# Shaping a nanobody against a DUF7748 protein

The target is a DUF7748 domain-containing protein from Physcomitrium patens, or possibly one domain of it: MVTTIIHNTTDDEFSVNGGNAGIYRHITNLAAGMECEVDHKPSATYRDYVLVIVEDGLKLFISPEHILQFDKISVMKKNEGGYEIKGRDRPPRGLLNTIKGLFRF

The starting binder is a nanobody of 120 residues: QVQLVESGGGLVQAGGSLRLSCAASGSTIRNYDMGWYRQAPGKQREVVATSSSSGIILYADSVKGRFTISRDNDKNTVDLQMNNLKPEDTADYYCRAVDVRNIERQKPYWGQGTQVTVSS

Structure prediction before any mutation:
Amino acid sequence: MVTTIIHNTTDDEFSVNGGNAGIYRHITNLAAGMECEVDHKPSATYRDYVLVIVEDGLKLFISPEHILQFDKISVMKKNEGGYEIKGRDRPPRGLLNTIKGLFRF
Amino acid sequence: QVQLVESGGGLVQAGGSLRLSCAASGSTIRNYDMGWYRQAPGKQREVVATSSSSGIILYADSVKGRFTISRDNDKNTVDLQMNNLKPEDTADYYCRAVDVRNIERQKPYWGQGTQVTVSS
């Protein structure tokens, strides 16, 4: 199991939803400034997450590769509007160093 | 539609405790994310604690370790136990319910609020 923090750095609210083959189930809403943890088996390559901005329904997808690469994913508001995610790389454990740089947004 | 009524507010000395209760009617809260929010005079409303329908509980940093949210789906209630109260906890406290079955259209419902005053 790896654990990734999802952190809402915006002043908007979004919901965190876990996917299984395109079917999403609600996990929690994250109000402004809140964070939650998601635990993920490294072998679960079919599970992703969708973050839905509550007020306008805009979606941000988080892939299994994001979860493996990052120990924290921050949702940020862009200056021109809209949202982006920023990842914090996991601390090195030898093998994990070789997968750095695979995730670009 | 769900209707929410808060109770349990009042005047308390710093270091004291209060328990707020939110009674829901019109719908079961089983499929709702429930939360407590507060608004101090001259400030924007802020989250205090949330209890998701899936069992995830989150707290604002300012209340961690002092406040405990609890839901009872059978009684249709959500309570907030507030311990070690400080003057900066003085605010109107609001219960909020969000139906999360449709992840693309979430509508919040709010109670009328209950006032908490913490004196020095």
């Amino acid at each position: 199991m790896v654990t990734t923090i999802i952190h809402n750095t915006t002043d908007d609210e979004f919901s965190v939803n876990g996917g299984n083959a395109g079917i999403y189930r609600h996990i929690t809403n994250l109000a402004a400034g809140m964070e939650c943890e998601v635990d993920h088996k490294p072998s679960a390559t079919y599970r992703d997450y969708v973050l839905v901005i509550v007020e306008d329904g805009l979606k941000l997808f988080i892939s299994p590769e994001h979860i493996l690469q990052f120990d924290k994913i921050s949702v940020m508001k862009k200056n021109e509007g809209g949202y982006e995610i920023k990842g914090r790389d996991r601390p090195p454990r030898g093998l994990l160093n070789t997968i750095k740089g695979l995730f670009r947004f | 539609q769900v209707q929410l009524v808060e109770s349990g507010g009042g005047l308390v000395q710093a270091g004291g405790s209060l328990r707020l209760s939110c009674a829901a009617s019109g719908s079961t809260i089983r499929n709702y994310d429930m939360g407590w929010y507060r608004q101090a005079p001259g400030k924007q409303r802020e989250v205090v604690a949330t209890s998701s329908s899936s069992g995830i509980i989150l707290y604002a940093d300012s209340v961690k370790g002092r406040f405990t949210i609890s839901r009872d789906n059978d009684k249709n209630t959500v309570d907030l136990q507030m311990n070690n109260l400080k003057p900066e906890d003085t605010a109107d406290y609001y219960c909020r319910a969000v139906d999360v079955r449709n992840i693309e259209r979430q509508k919040p419902y709010w109670g009328q609020g209950t006032q908490v005053t913490v004196s020095s």

The site is mostly strand, including the target's H26 to L30, with loop residues such as E13 and V54 alongside. The nanobody meets it with all three CDR loops and some framework. Numbering is sequential along each chain and follows no antibody scheme. Nothing here is measured in a lab: the structures are predicted, and every effect is judged from the computed interface.

## 1. Position 33

What happens with D to S at position 33, in CDR1? The mutant ranks far lower, and the start remains the working design. The binder's D33 lies against the target's H26 and hydrogen-bonds to it and to the N29 backbone. Serine may be too short to serve both, but the mutant has no reliable placement to inspect.

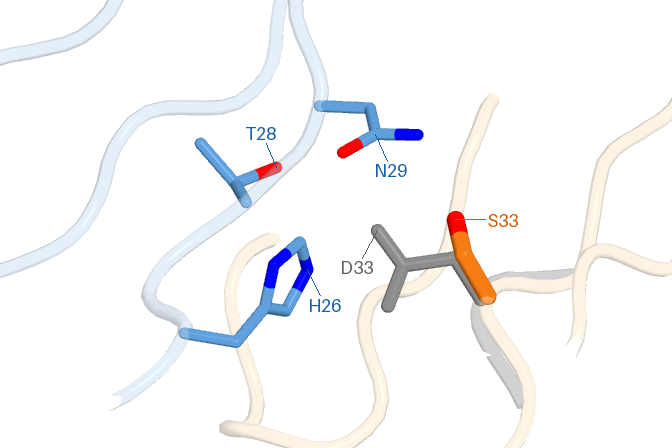
D to S at position 33, laid onto the earlier pose near target H26 and N29, with the old side chain gray, the new one orange and target residues blue. These views use one predicted model apiece and draw its polar contacts as dashes; a bond that most other predictions lack is treated as absent in the text.

## 2. Position 106

How about Q to M at position 106, in CDR3? Predicted affinity rises, and this becomes the working design. Glutamine hydrogen-bonds to the target's N29. Methionine instead settles against target S15, V52 and V54, and its backbone bonds to that of E55. A nonpolar side chain plausibly suits those valines. The binder's I103 also trades target N17 for V52.

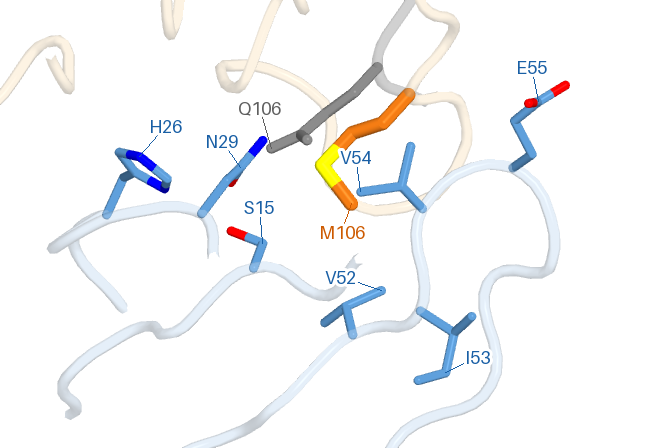
Q to M at position 106, with target S15, N29, V52, V54 and E55.

## 3. Position 106

What follows from M to L at position 106? This is a predicted gain, and it is carried forward. Leucine lets go of target S15 but keeps V52, V54 and the backbone bond to E55, perhaps with less flexibility to lose than methionine. Elsewhere, the binder's P108 meets target V54 and its Y37 hydrogen-bonds to target E13, though its D33 now sits near that like charge.

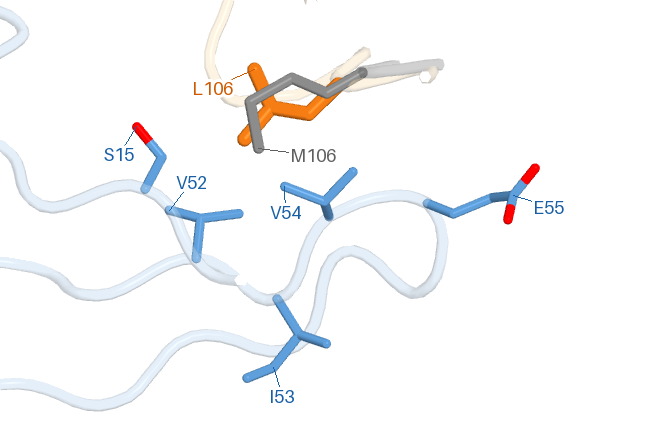
M to L at position 106, with target S15, V52, V54 and E55.

## 4. Positions 33 and 96

What if D to L at position 33 comes with R to Y at position 96, in CDR3? The mutant is predicted to bind far worse, so neither is kept. Leucine cannot repeat the aspartate's bond to the target's N29 backbone, nor tyrosine the arginine's salt bridge to E13. Either loss could matter, and the pose is too uncertain to say more.

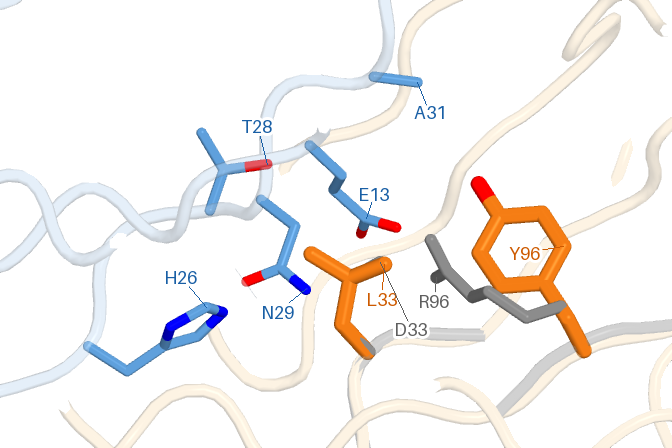
D to L at position 33 and R to Y at position 96, laid onto the earlier pose near target E13 and N29.

## 5. Position 54

How does S to Y at position 54, in CDR2, fare? Predicted affinity falls, and serine stays. Both residues touch the target's I27, but only serine hydrogen-bonds to its backbone. Tyrosine's hydroxyl sits at the far end of a ring, probably too distant to take over.

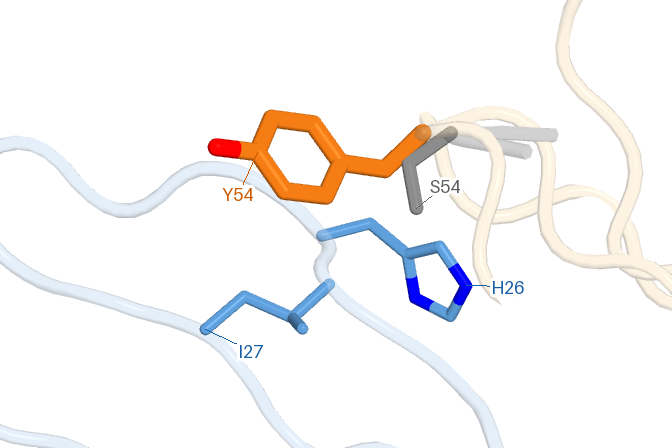
S to Y at position 54, with target H26 and I27.

## 6. Positions 56 and 106

What comes of I to M at position 56, in CDR2, with L to T at position 106? The pair is computed to be highly unfavorable and is dropped. Methionine keeps target I27 and T28 and adds C36. Threonine touches target V54 and bonds to its backbone, but loses V52 and the E55 bond, while the binder's I103 also leaves V52. The weakened CDR3 contacts are a likely cause, though neither replacement is tested alone.

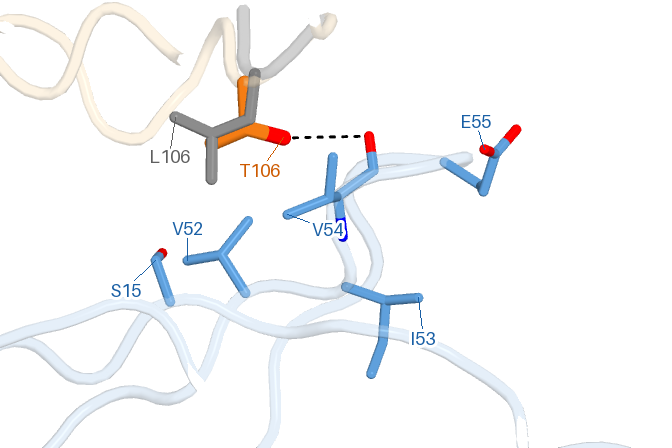
L to T at position 106, with target V52, V54 and E55.

## 7. Position 108

What does P to D at position 108, in CDR3, do? It brings a predicted loss, so proline stays. Proline rests against the target's V54 and E55, whereas aspartate finds no lasting partner. The binder's L106 also loses its backbone bond to E55. Proline may help hold the loop in shape, and an acid is a poor neighbor for glutamate.

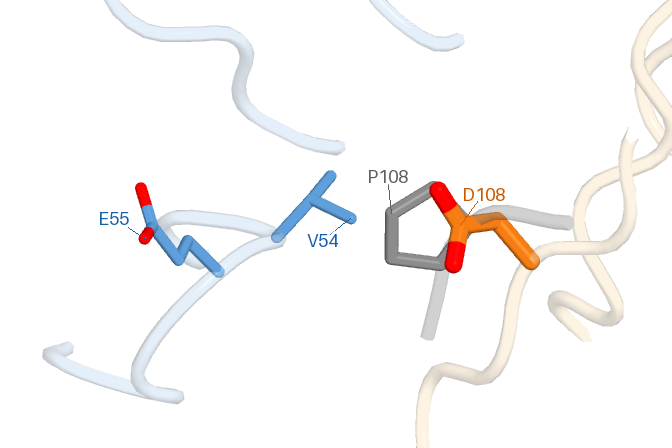
P to D at position 108, with target V54 and E55.

## 8. Position 58

Does L to I at position 58, in CDR2, matter? The mutant ranks lower and is set aside. Leucine only grazes target T28 to L30, M34 and E35. Isoleucine sits against M34, while the binder's S54 loses its side-on contact with target I27. These small shifts do not clearly explain the result.

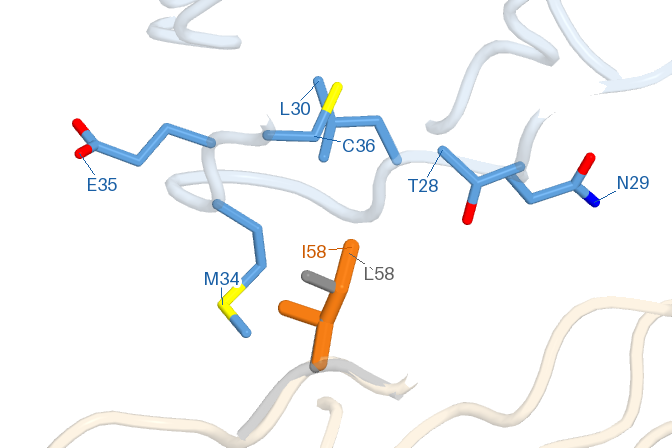
L to I at position 58, with target T28, L30, M34 and E35.

## 9. Positions 98 and 103

What about V to I at position 98 with I to W at position 103, both in CDR3? The mutant is predicted to bind better and becomes the working design. Isoleucine at 98 rests on target V54, which valine only skims. Tryptophan keeps target Y24 and V52 and spreads to N17, V50 and K59. Both plausibly bury more nonpolar surface, and their contributions cannot be separated.

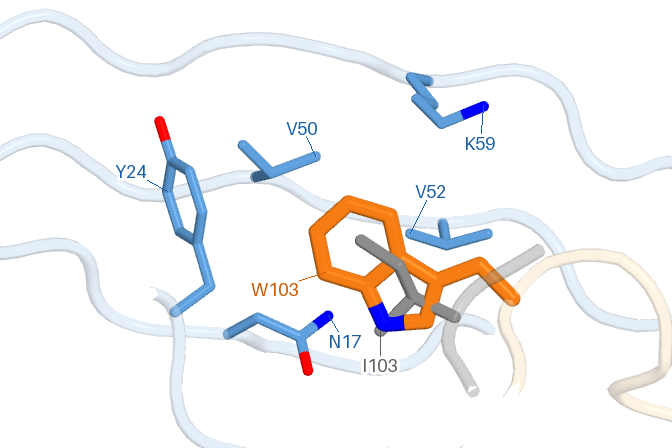
I to W at position 103, with target N17, Y24, V50, V52 and K59.

## 10. Position 54

Where does S to L at position 54 lead? Predicted affinity falls sharply, and the working design stands. Leucine touches the target's I27 but has no hydroxyl for its backbone. As with tyrosine, nonpolar contact seems a poor exchange for that hydrogen bond.

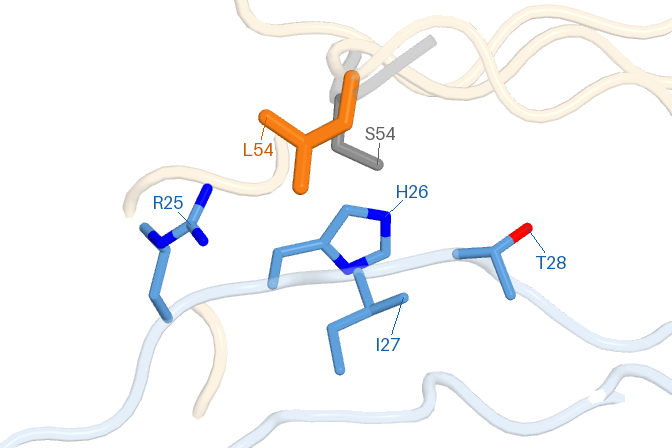
S to L at position 54, with target H26, I27 and T28.

## 11. Positions 52 and 58

What results from S to D at position 52 with L to A at position 58, both in CDR2? The predicted loss is large, and neither is retained. Serine bonds to the target's I27 backbone and touches T28, while leucine now rests on M34. Aspartate may crowd a charge against the strand and alanine may leave a gap, but the mutant cannot be placed with confidence.

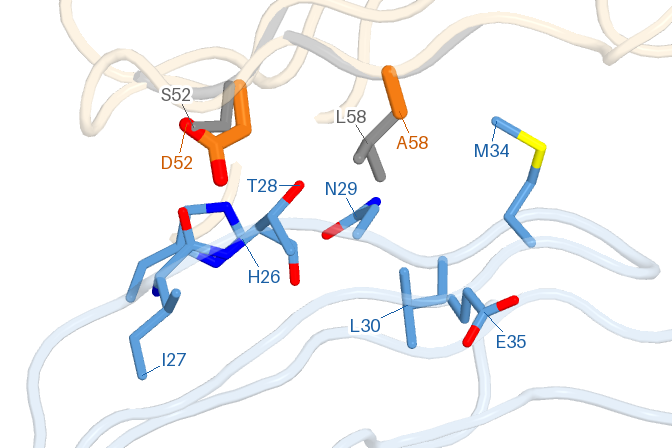
S to D at position 52 and L to A at position 58, laid onto the earlier pose near target I27, T28 and M34.

## 12. Position 106

What does L to Q at position 106, the starting residue, do now? It is computed to be unfavorable, and leucine remains. Glutamine bonds to target N29 again and keeps the E55 backbone bond, but leaves V52 and V54. The binder's W103 also loses target K59. Covering the valines appears to be worth more than the polar contact.

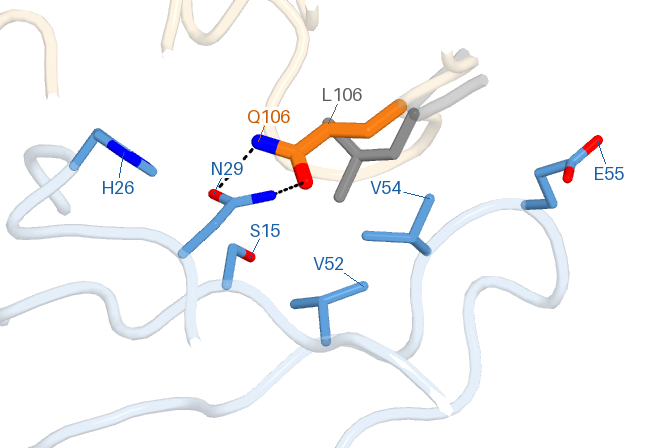
L to Q at position 106, with target N29, V52, V54 and E55.

## 13. Position 98

How does I to Y at position 98 turn out? The mutant ranks far lower, so isoleucine stays. It fits against the target's V54, where an aromatic ring may be too bulky. With no dependable pose for the mutant, that remains a guess.

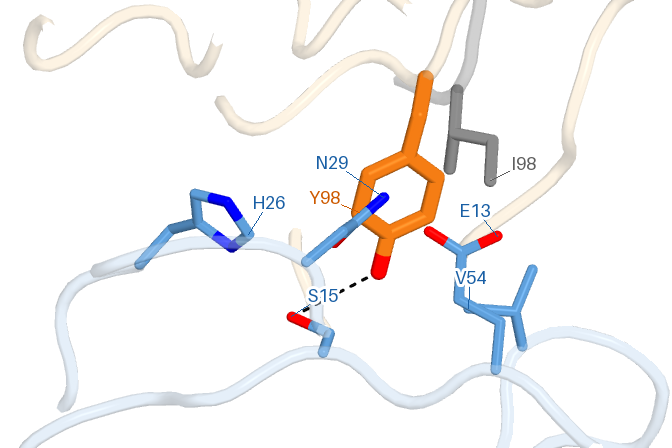
I to Y at position 98, with target E13, N29 and V54.

## 14. Position 54

And S to D at position 54? This mutant is predicted to bind much worse and is not adopted. Aspartate forms a salt bridge with the target's R25 but gives up I27 altogether. Every replacement tried here loses the bond to the I27 backbone, which suggests that this bond is what makes serine valuable.

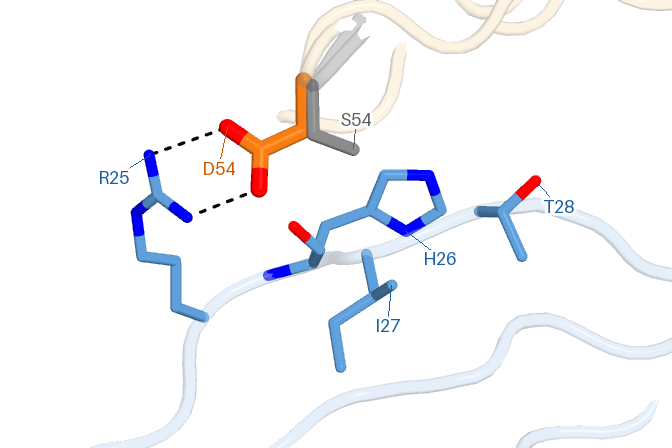
S to D at position 54, with target R25 and I27.

## 15. Positions 58 and 96

What if L to I at position 58 accompanies R to W at position 96? Predicted affinity falls steeply, leaving the working design unchanged. Leucine lies against target M34 and arginine pairs with E13, but the mutant's contacts are too uncertain to read. Isoleucine alone brought a smaller predicted loss in an earlier design, so removing the salt bridge probably adds to it.

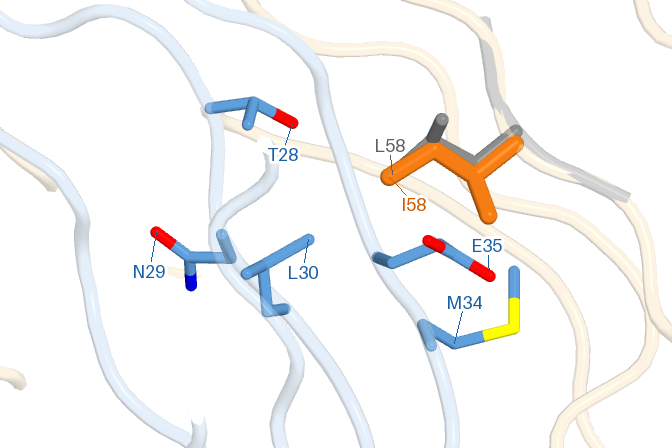
L to I at position 58, laid onto the earlier pose near target T28, L30 and M34.

## 16. Position 108

What is the effect of P to Y at position 108? It is computed to be very unfavorable, and proline is kept. Proline touches target E55, while tyrosine lies on V54 instead, and the binder's W103 loses target K59. Taken with the aspartate mutant, this suggests that proline's shape matters more than added surface.

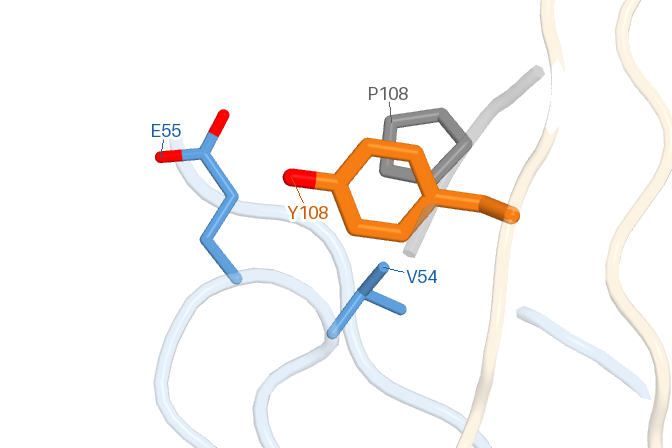
P to Y at position 108, with target V54 and E55.

## 17. Position 106

What happens with L to P at position 106? Predicted affinity is about level, and the working design keeps leucine. Proline preserves the contacts with target V52 and V54 and the backbone bond to E55. Quite different nonpolar shapes can apparently do this job.

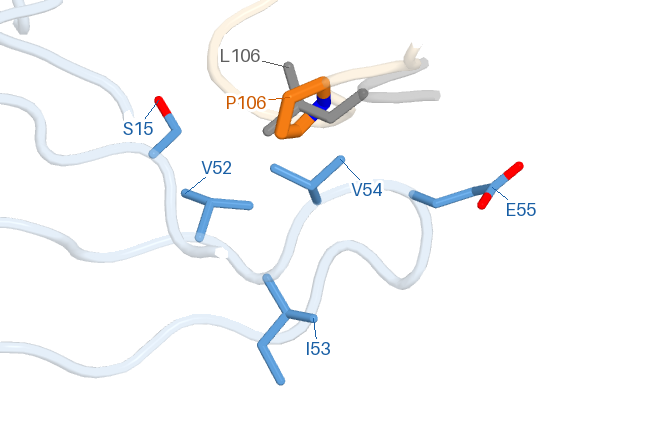
L to P at position 106, with target V52, V54 and E55.

## 18. Positions 33 and 98

How do D to Q at position 33 and I to K at position 98 fare together? The mutant ranks far lower, with no trustworthy pose, and both are discarded. Glutamine removes the like charge near target E13 but may disturb the bond to the N29 backbone. Lysine puts a charge where isoleucine meets target V54. Either could be responsible.

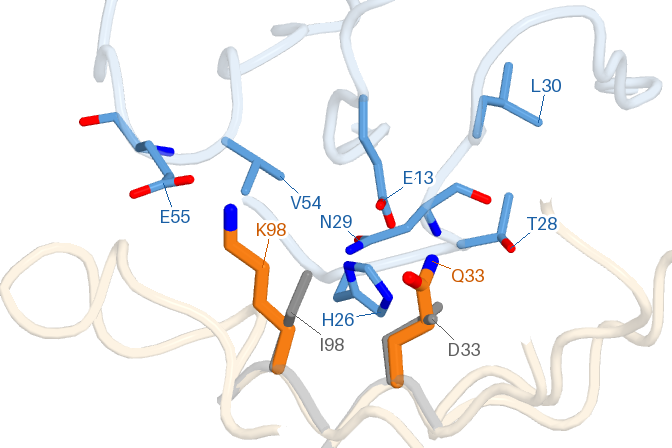
D to Q at position 33 and I to K at position 98, laid onto the earlier pose near target E13, N29 and V54.

## What the target wants

The best design overall is mutant 9, with I98, W103 and L106. It ranks far higher than the start, and its predicted interface is confident: QVQLVESGGGLVQAGGSLRLSCAASGSTIRNYDMGWYRQAPGKQREVVATSSSSGIILYADSVKGRFTISRDNDKNTVDLQMNNLKPEDTADYYCRAIDVRNWERLKPYWGQGTQVTVSS

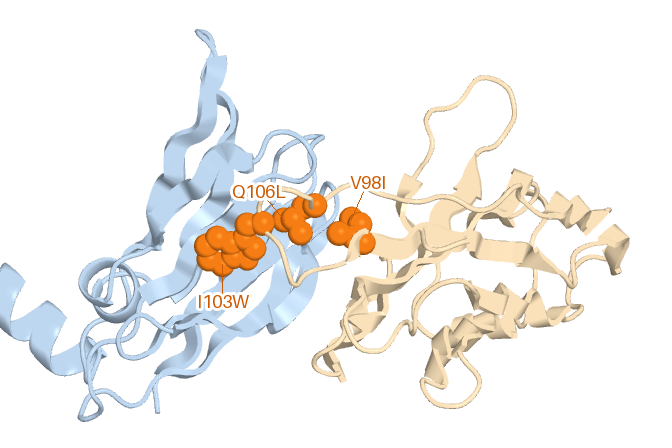
The final complex, with the target pale blue, the binder pale orange and the side chains that differ from the start as orange spheres.

The predictions favor nonpolar CDR3 side chains over the target's V50, V52 and V54. Binder position 106 suits leucine or proline better than glutamine. Isoleucine at 98 and tryptophan at 103 are favored as a pair, and position 108 prefers proline to aspartate or tyrosine.

Along the target's I27 to N29, they favor short polar side chains that bond to the backbone: the binder's S54, D33 despite its nearness to target E13, and probably S52. They also support leucine at 58, beside target M34, and arginine at 96, opposite E13, although positions 52 and 96 change only in paired replacements.

The changes to avoid, by these predictions, are a large ring at 98 or 108, loss of the E13 salt bridge, and any exchange of the bond to the I27 backbone for bulk or a new charge pair.